The target is a bacterial DUF1801 domain-containing protein.

Target sequence: MEATTDLTLIFNHLRSLMKPYETGSVKARVDEEKRYDLWSEKKVVIEGRKRNDVYFAGLVIQRNYLGFYYMPVYVDEDLKAVFKPELLKLLKGKSCFHVKKMDDQLSEQISDALRSGYDLYLERGWI

Starting minibinder sequence: SREEFRRLVQRMAAQASREIEEAEDDEEKIDALNFLLIQLQQLLSIAQAADDEEEAERDFRSAMADVARRNPYFLEVRERALAQ

Predicted starting complex, target first:
């Protein structure tokens, strides 16, 4: 894609990267103009507790950035070690990347992160 | 159990309050509250699996009210995070 700072274009692009993960137990609970969330609806046991679902990742258009919420980095801090600096520096708090611009390099890094997080969820039996 | 659900909510609210105190700007505070809402949704799913959906919904609403009282940015975050 061409480099952009348009939050709507960034949102639509990242949603297109996430859409292929809507398979099996992974569902989009919200798929709207400014918000898109993916959850695993698999019933699992995590740390001894039964759950009906597990959050995976999501997108929210905020006033000044696109929030990319990415649960895998919260549940496994070792995932940070494989992130490139351009993506890692966008991480605010525990699980939200603040995306203000998009280009092919960042897109590829987010695509890689999505794949790594999905593989982690598979390994843990959450998907 | 209902007592277990309440303890988890209190622990999550305390963690969110600490994150808000440590946040560098309003954007980080909003993100901490967004993430708390995500975690509370997962906790509600646990309560509903325990076969008392109406009571779980009341506990969830009470938990959200408690969070709102402790976190002045809650309403802004709720508008952005929840598709209602």
């Amino acid at each position: 894609m061409e480099a952009t700072t348009d939050l709507t274009l960034i949102f639509n692009h990242l949603r297109s990267l996430m859409k292929p993960y809507e398979t099996g137990s992974v569902k989009a609970r919200v798929d709207e103009e400014k918000r898109y969330d993916l959850w695993s609806e698999k019933k699992v046991v995590i740390e001894g507790r039964k759950r009906n679902d597990v959050y995976f990742a999501g997108l929210v258009i905020q006033r000044n950035y696109l929030g990319f919420y990415y649960m895998p980095v919260y549940v496994d801090e070792d995932l940070k070690a494989v992130f490139k600096p351009e993506l890692l520096k966008l991480l605010k708090g525990k699980s939200c990347f603040h995306v203000k611009k998009m280009d092919d390099q960042l897109s590829e890094q987010i695509s890689d992160a999505l794949r790594s997080g999905y593989d982690l969820y598979l390994e843990r039996g959450w998907i | 159990s209902r007592e277990e659900f309440r303890r988890l909510v209190q622990r999550m609210a305390a963690q969110a309050s600490r994150e808000i105190e440590e946040a560098e700007d309003d954007e980080e505070k909003i993100d901490a509250l967004n993430f708390l809402l995500i975690q509370l949704q997962q906790l509600l799913s646990i309560a509903q699996a325990a076969d008392d959906e109406e009571e779980a919904e009341r506990d969830f609403r009470s938990a959200m009210a408690d969070v709102a009282r402790r976190n002045p940015y809650f309403l802004e975050v709720r508008e952005r995070a929840l598709a209602q």

All structures and binding outcomes here are computational predictions, and none has been measured.

The first candidate makes E27Q/Q41M/S45H in the binder's second helix. The starting design cannot be placed reliably on the target, so the old residues have no contacts to describe. The call for E27Q/Q41M/S45H is that predicted binding is sharply up. Q27 now rests against target Y65 and H98, M41 lies on target W39, and H45 touches that tryptophan and hydrogen-bonds to target D53. Any of the mutations could be responsible, and all three are carried forward as the working design.

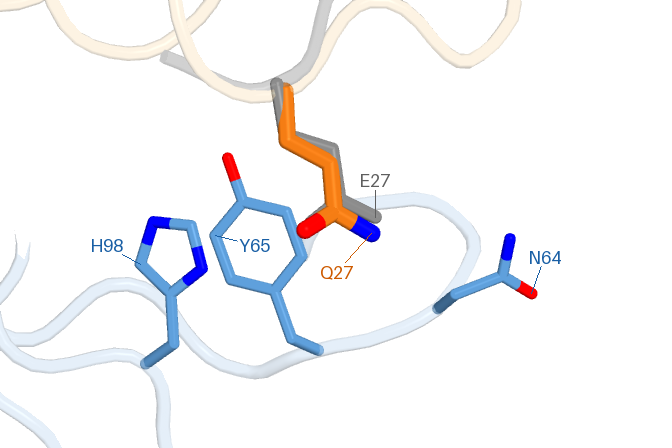
E27Q beside target N64, Y65 and H98, with the old side chain gray, the new one orange and target residues blue. Only one of the repeated predictions is pictured each time, with dashes for its possible hydrogen bonds; the discussion ignores those that don't recur across predictions.

Next comes D25W/Q27V/A63Q. Binder D25, in a loop, grazes target R63, Q27 sits against target Y65 and H98, and A63, in the third helix, meets target R49. For this variant, the predicted strength of binding shrinks greatly. No dependable complex emerges. Added bulk at 25 or 63 and the missing amide at 27 are all plausible causes that this candidate cannot separate.

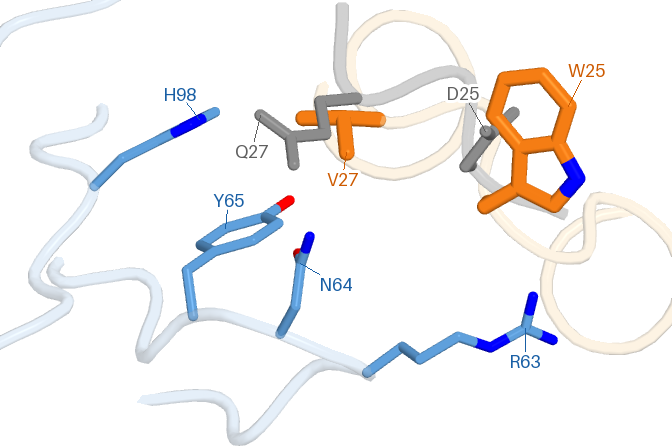
Q27V and D25W with target R63, N64, Y65 and H98.

Q27E alone restores the starting glutamate at the position facing target Y65 and H98. It is worth a look because it severely impairs modelled binding. The binder loses its defined placement even with M41 and H45 present, so the working design depends on Q27. Glutamate and glutamine are nearly the same shape, which suggests that this site objects to the negative charge or needs the amide's hydrogen-bond donor.

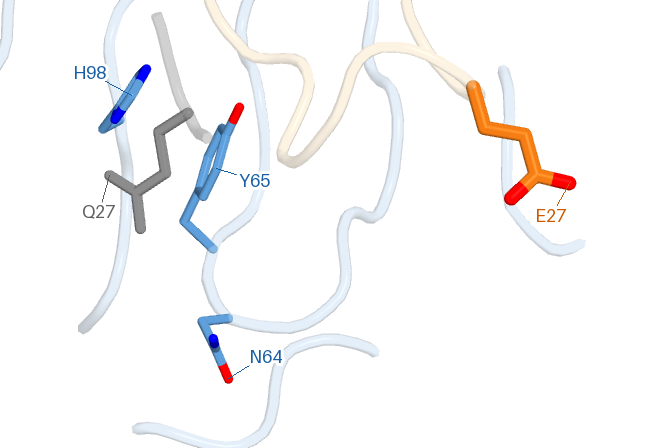
Q27E laid onto the working design's pose, near target N64, Y65 and H98.

Q27D/M41A/Q48E changes three positions along the second helix. Q27 contacts target Y65 and H98, M41 covers target W39, and Q48 has no consistent partner. Per the model, binding moves far downward relative to the working design. The binder's position becomes uncertain. An acid at 27 may repeat the trouble seen with glutamate, though trimming M41 or adding charge at 48 could also contribute.

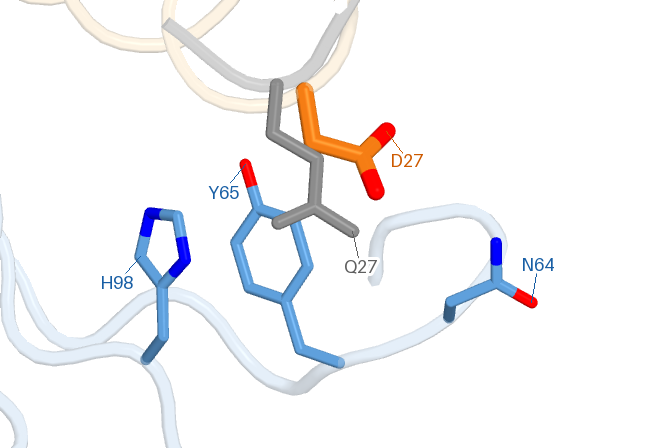
Q27D with target N64, Y65 and H98.

D31S shortens a second-helix aspartate that hydrogen-bonds to target Y65 and H98 and nestles against target C96. Here is the call for D31S: computed binding is steeply down. The binder adopts a different pose, in which S31 hydrogen-bonds to target D53. Serine probably cannot bridge the tyrosine and histidine as the carboxylate does, weakening an anchor for the original arrangement.

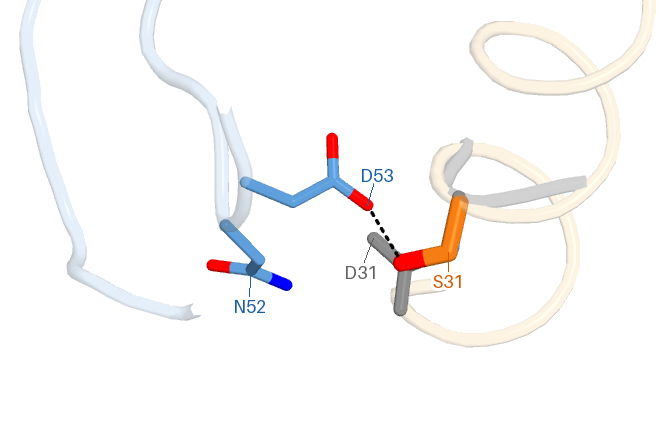
D31S near target N52 and D53, with the old binder laid onto the new pose.

Q27W puts a large aromatic ring where the binder's glutamine meets target Y65 and H98. For the Q27W variant, the expected strength of binding shrinks drastically. The model finds no convincing way to seat the binder. Aromatic neighbours can welcome another ring, but tryptophan may be too bulky for this spot, and it lacks glutamine's terminal amide.

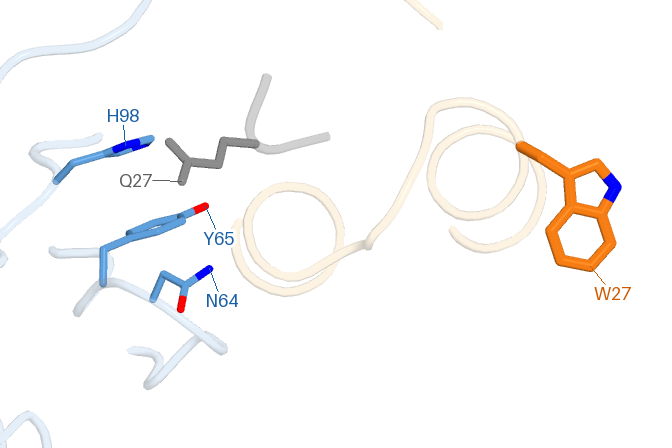
Q27W superimposed on the working design's pose, beside target N64, Y65 and H98.

N34D alters a second-helix asparagine that hydrogen-bonds to target R35 and leans on target Y69. The mutation deserves attention because it badly impairs predicted binding. No trustworthy pose remains, although an acid near an arginine might seem a natural salt bridge. The neutral amide may be better suited to lying against the tyrosine, where a carboxylate would pay more to shed its water.

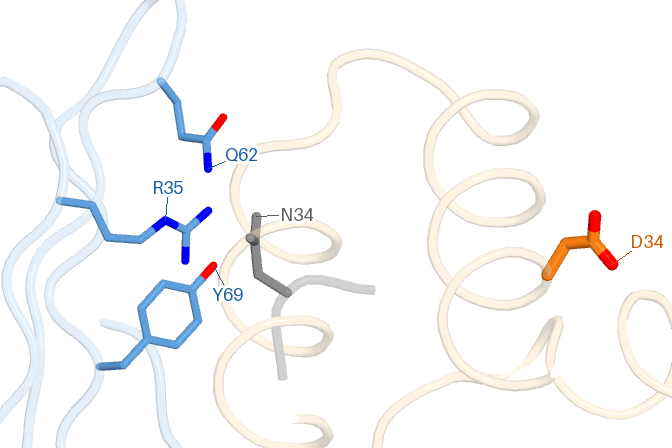
N34D laid onto the working design's pose, with target R35, Q62 and Y69.

E24S changes a binder loop residue whose backbone hydrogen-bonds to target R63. Per the model, binding after E24S moves neither up nor down to any real degree. Serine keeps the backbone bond, and binder E55 picks up a contact with target K50. The side chain at 24 seems to matter little, since the main chain makes the interaction. The working design keeps E24.

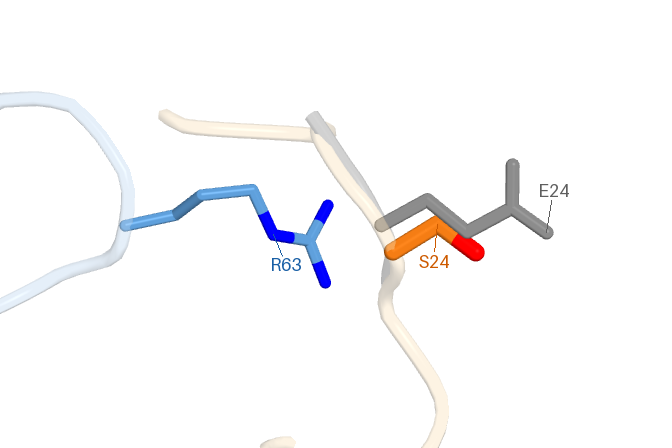
E24S next to target R63.

I38F enlarges the second-helix isoleucine that presses against target Y55. The prediction for I38F is that binding is far down. The complex is too uncertain to show new contacts. Both residues are hydrophobic, so shape is the likely problem: a long, rigid ring may not fit where the compact, branched isoleucine does.

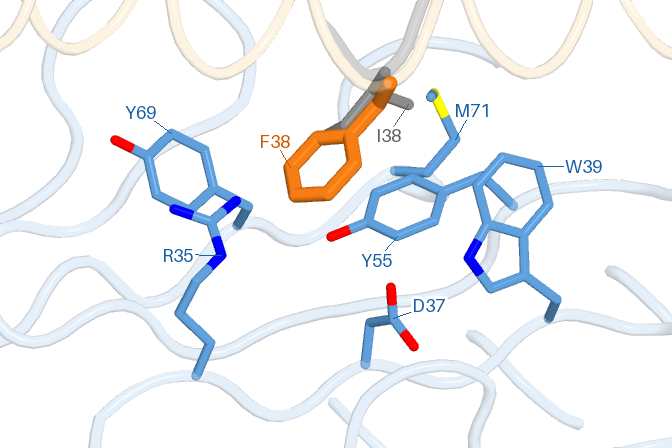
I38F among target R35, D37, W39, Y55, Y69 and M71.

N34G removes the binder side chain that bonds to target R35 and touches target Y69. For this variant, modelled binding strength shrinks sharply. The binder has no settled position on the target. Glycine can loosen a helix, but since aspartate also fares badly here, the simplest shared explanation is that the asparagine amide is needed.

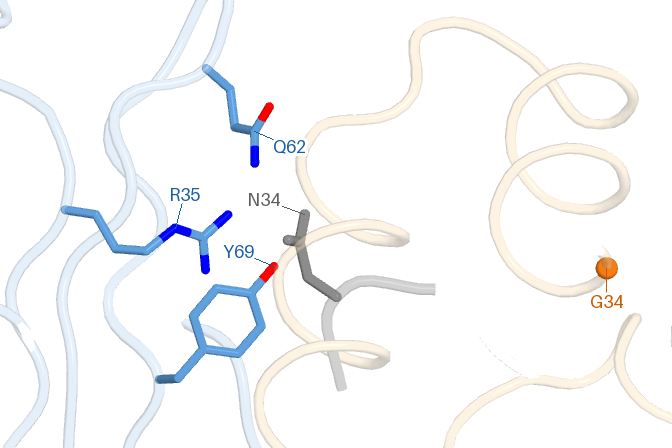
N34G overlaid on the working design's pose, near target R35, Q62 and Y69.

D31Y places an aromatic side chain where the binder's aspartate engages target Y65, C96 and H98. It merits a look because it greatly impairs computed binding. No reliable arrangement is found. Tyrosine and serine both offer a hydroxyl, at very different lengths, and neither substitutes for aspartate, which points to a need for a compact carboxylate.

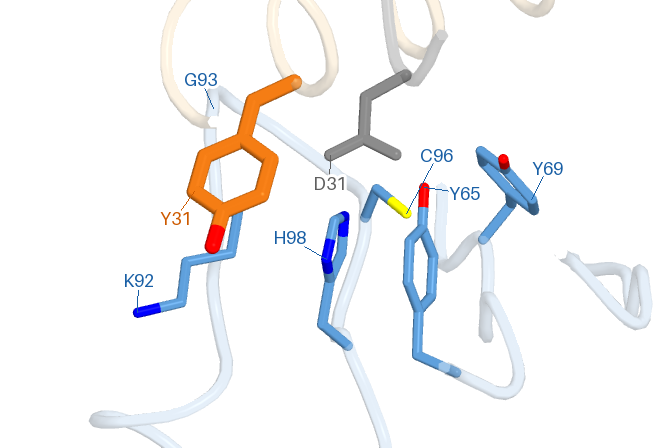
D31Y with target Y65, Y69, K92, G93, C96 and H98.

I46F swaps an isoleucine late in the second helix, lying against target R49 and R51, for phenylalanine. Relative to the working design, predicted binding moves steeply downward. The ring reaches both arginines and target K50 as well, while binder I30 loses touch with target Q62. The extra bulk may nudge the helix enough to disturb its far end, so reaching more residues locally need not help.

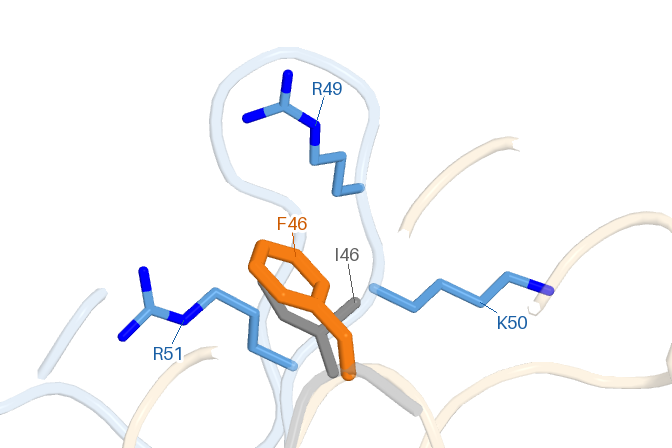
I46F beside target R49, K50 and R51.

Q27D, now on its own, replaces the binder glutamine next to target Y65 and H98 with a shorter, acidic residue. Here is the call for Q27D: expected binding is heavily down. The binder cannot be positioned with confidence. This mutation is therefore enough to cause a loss like that of Q27D/M41A/Q48E, probably because it gives up both glutamine's reach and its neutral amide.

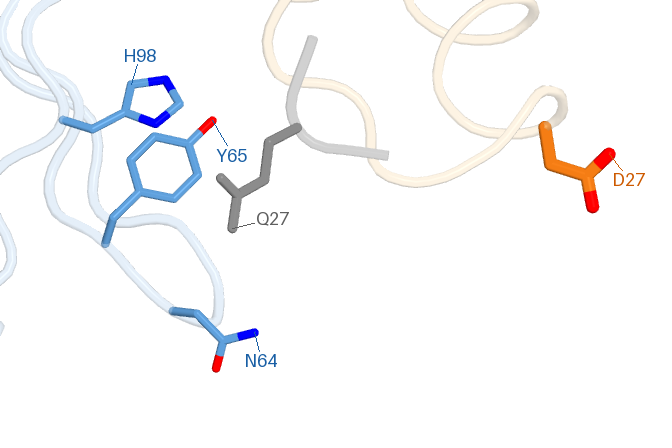
Q27D laid onto the working design's pose, with target Y65 and H98.

F35M trades a second-helix phenylalanine, which contacts target M71 and Y74, for a flexible methionine. For the F35M variant, the predicted strength of binding persists at about the same level. M35 keeps the contact with target M71 but not Y74, and binder D25 gains a hydrogen bond to target N64. A nonaromatic hydrophobic residue appears adequate here, but the working design retains F35.

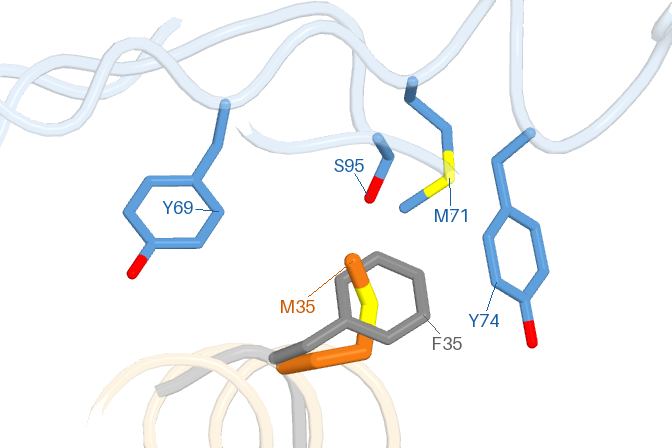
F35M among target Y69, M71, Y74 and S95.

M41Q returns the binder residue lying on target W39 to its starting glutamine. It is worth a look because it improves modelled binding. Q41 still rests on the tryptophan, binder I38 now joins it there, and binder D31 adds a backbone hydrogen bond to target Y69. Glutamine may preserve the packing while letting the helix settle more snugly. This candidate becomes the working design.

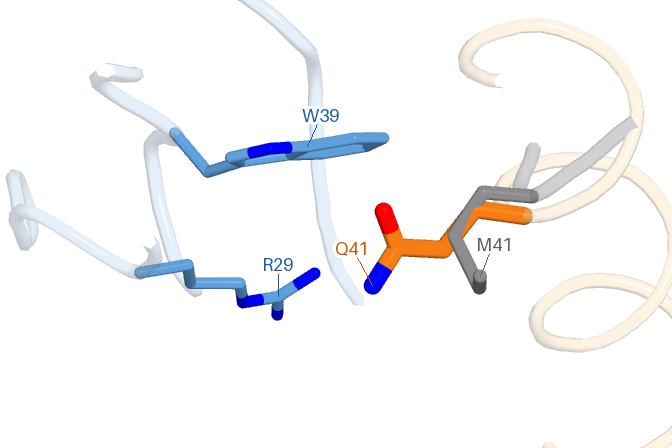
M41Q with target R29 and W39.

H45S restores the starting serine in place of a binder histidine that touches and hydrogen-bonds to target D53. Per the model, binding after H45S moves far upward from the working design. S45 keeps a bond to target D53 and adds one to the backbone of target N52. Binder Q41 gains a hydrogen bond to target R29, while binder S62 loses a backbone bond to target R49. The small hydroxyl probably fits more closely against this target loop than the ring does. The working design takes on H45S.

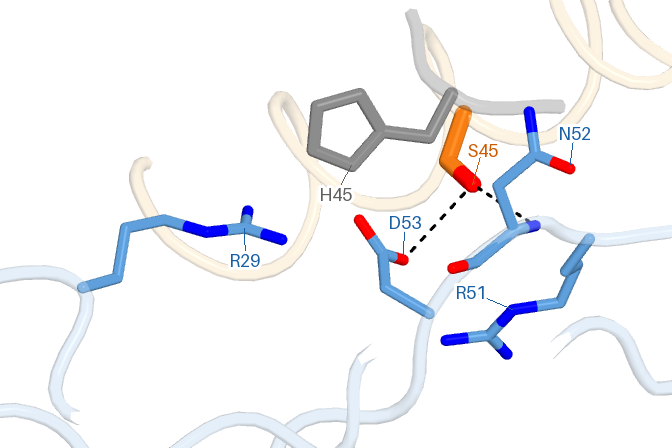
H45S near target R29, R51, N52 and D53.

D31S/I46S/L75R follows. Binder D31 engages target Y65, Y69, C96 and H98, I46 lies along target R49 and R51, and L75, in the fourth helix, makes no lasting contact. The call for this combination is that computed binding is down. S31 keeps its other partners but loses target Y65, S46 trades the arginine packing for a hydrogen bond to the backbone of target K50, and R75 finds no steady partner.

Elsewhere, binder F35, I38 and Q39 gain contacts with target S95, Y69 and Y74 respectively, while binder Q27 leaves target H98 and binder R70 loses its salt bridge to target E47. The two serines are the likelier causes, though neither is isolated. The loss is milder than with D31S alone earlier, perhaps because Q41 and S45 now help hold the pose.

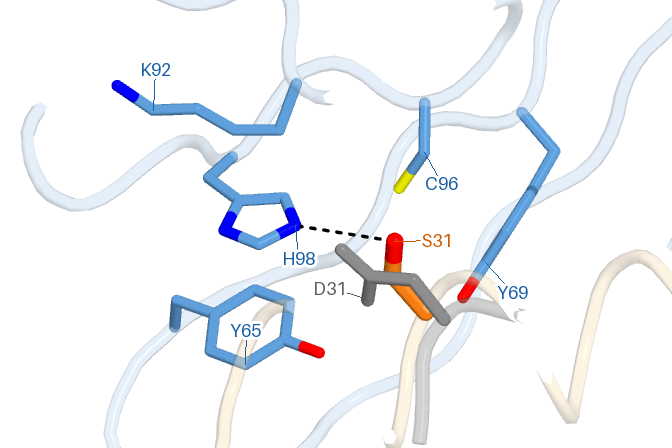
D31S with target Y65, Y69, K92, C96 and H98.

I46D sets an acid where the binder's isoleucine meets target R49 and R51. For the I46D variant, the predicted strength of binding shrinks. D46 forms a salt bridge with target R51, but loses R49 and sits close to the negative charge of target D53. Binder Q42 shifts its hydrogen bonding from target R51 to D53, and binder S45 lets go of the backbone of target N52. Repulsion and the rearranged bonds seem to outweigh the new ion pair.

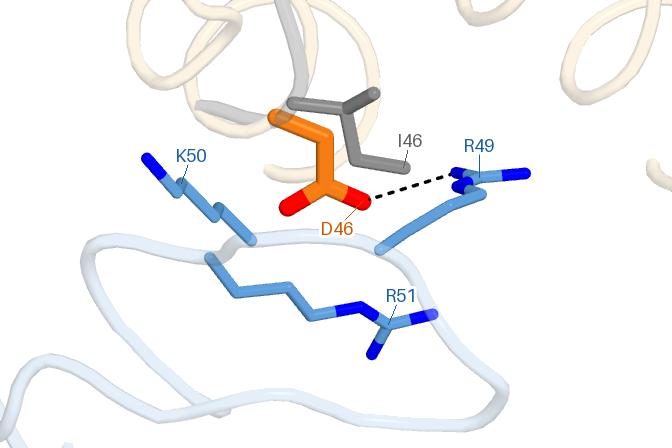
I46D beside target R49, K50 and R51.

Q27N keeps the binder's amide at the site facing target Y65 and H98, on a side chain one carbon shorter. It is instructive because it severely impairs expected binding. The model no longer gives a dependable complex. Asparagine is neutral, so charge cannot explain every loss at 27, and the amide apparently needs glutamine's full reach.

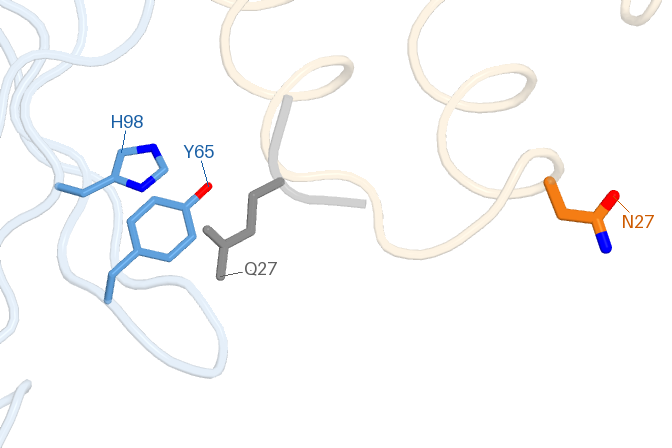
Q27N superimposed on the working design's pose, with target Y65 and H98.

The best design overall is the one reached with H45S. Because M41Q and H45S undo two of the first three mutations, it differs from the start only by E27Q, yet it has far stronger predicted binding and a confidently modelled interface.

Final sequence: SREEFRRLVQRMAAQASREIEEAEDDQEKIDALNFLLIQLQQLLSIAQAADDEEEAERDFRSAMADVARRNPYFLEVRERALAQ

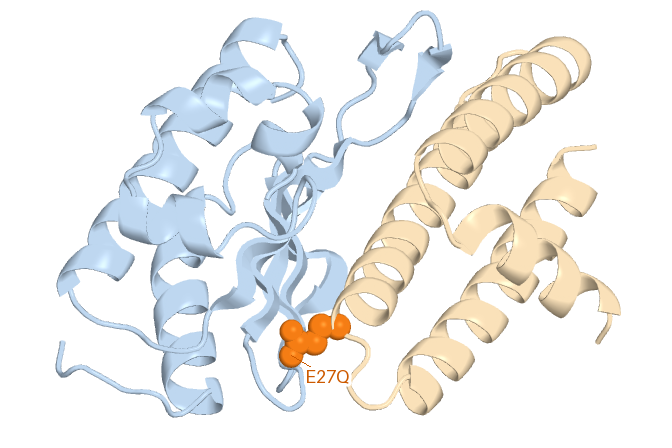
The whole final complex, with the target pale blue, the binder pale orange and the E27Q side chain as orange spheres.

The predictions favor a binder whose second helix carries most of the interface, with closely fitted polar residues at one end. Position 27 wants glutamine against target Y65 and H98, since glutamate, aspartate, asparagine and tryptophan each bring a large predicted loss. Position 31 wants aspartate bridging the same target pair, and position 34 wants asparagine between target R35 and Y69.

Further along, the model prefers isoleucine to phenylalanine at binder position 38, against target W39 and Y55, and at 46, against target R49 and R51. It favors glutamine over methionine at 41, where the side chain both covers target W39 and bonds to target R29, and serine over histidine at 45, beside target N52 and D53. Binder position 35 accepts phenylalanine or methionine, and position 24 accepts glutamate or serine. Around this core, binder D25 pairs with target R63, binder D51 and E55 with target K50, binder D66 with target R49, and binder R70 with target E47, though no candidate tests these salt bridges individually.

The predictions argue against new aromatic bulk at binder positions 27, 31, 38 and 46, and against shortening the polar side chains at 27, 31 and 34. They also discourage adding an acid merely because a target arginine is near: at both 34 and 46, the neutral residue gives better computed binding.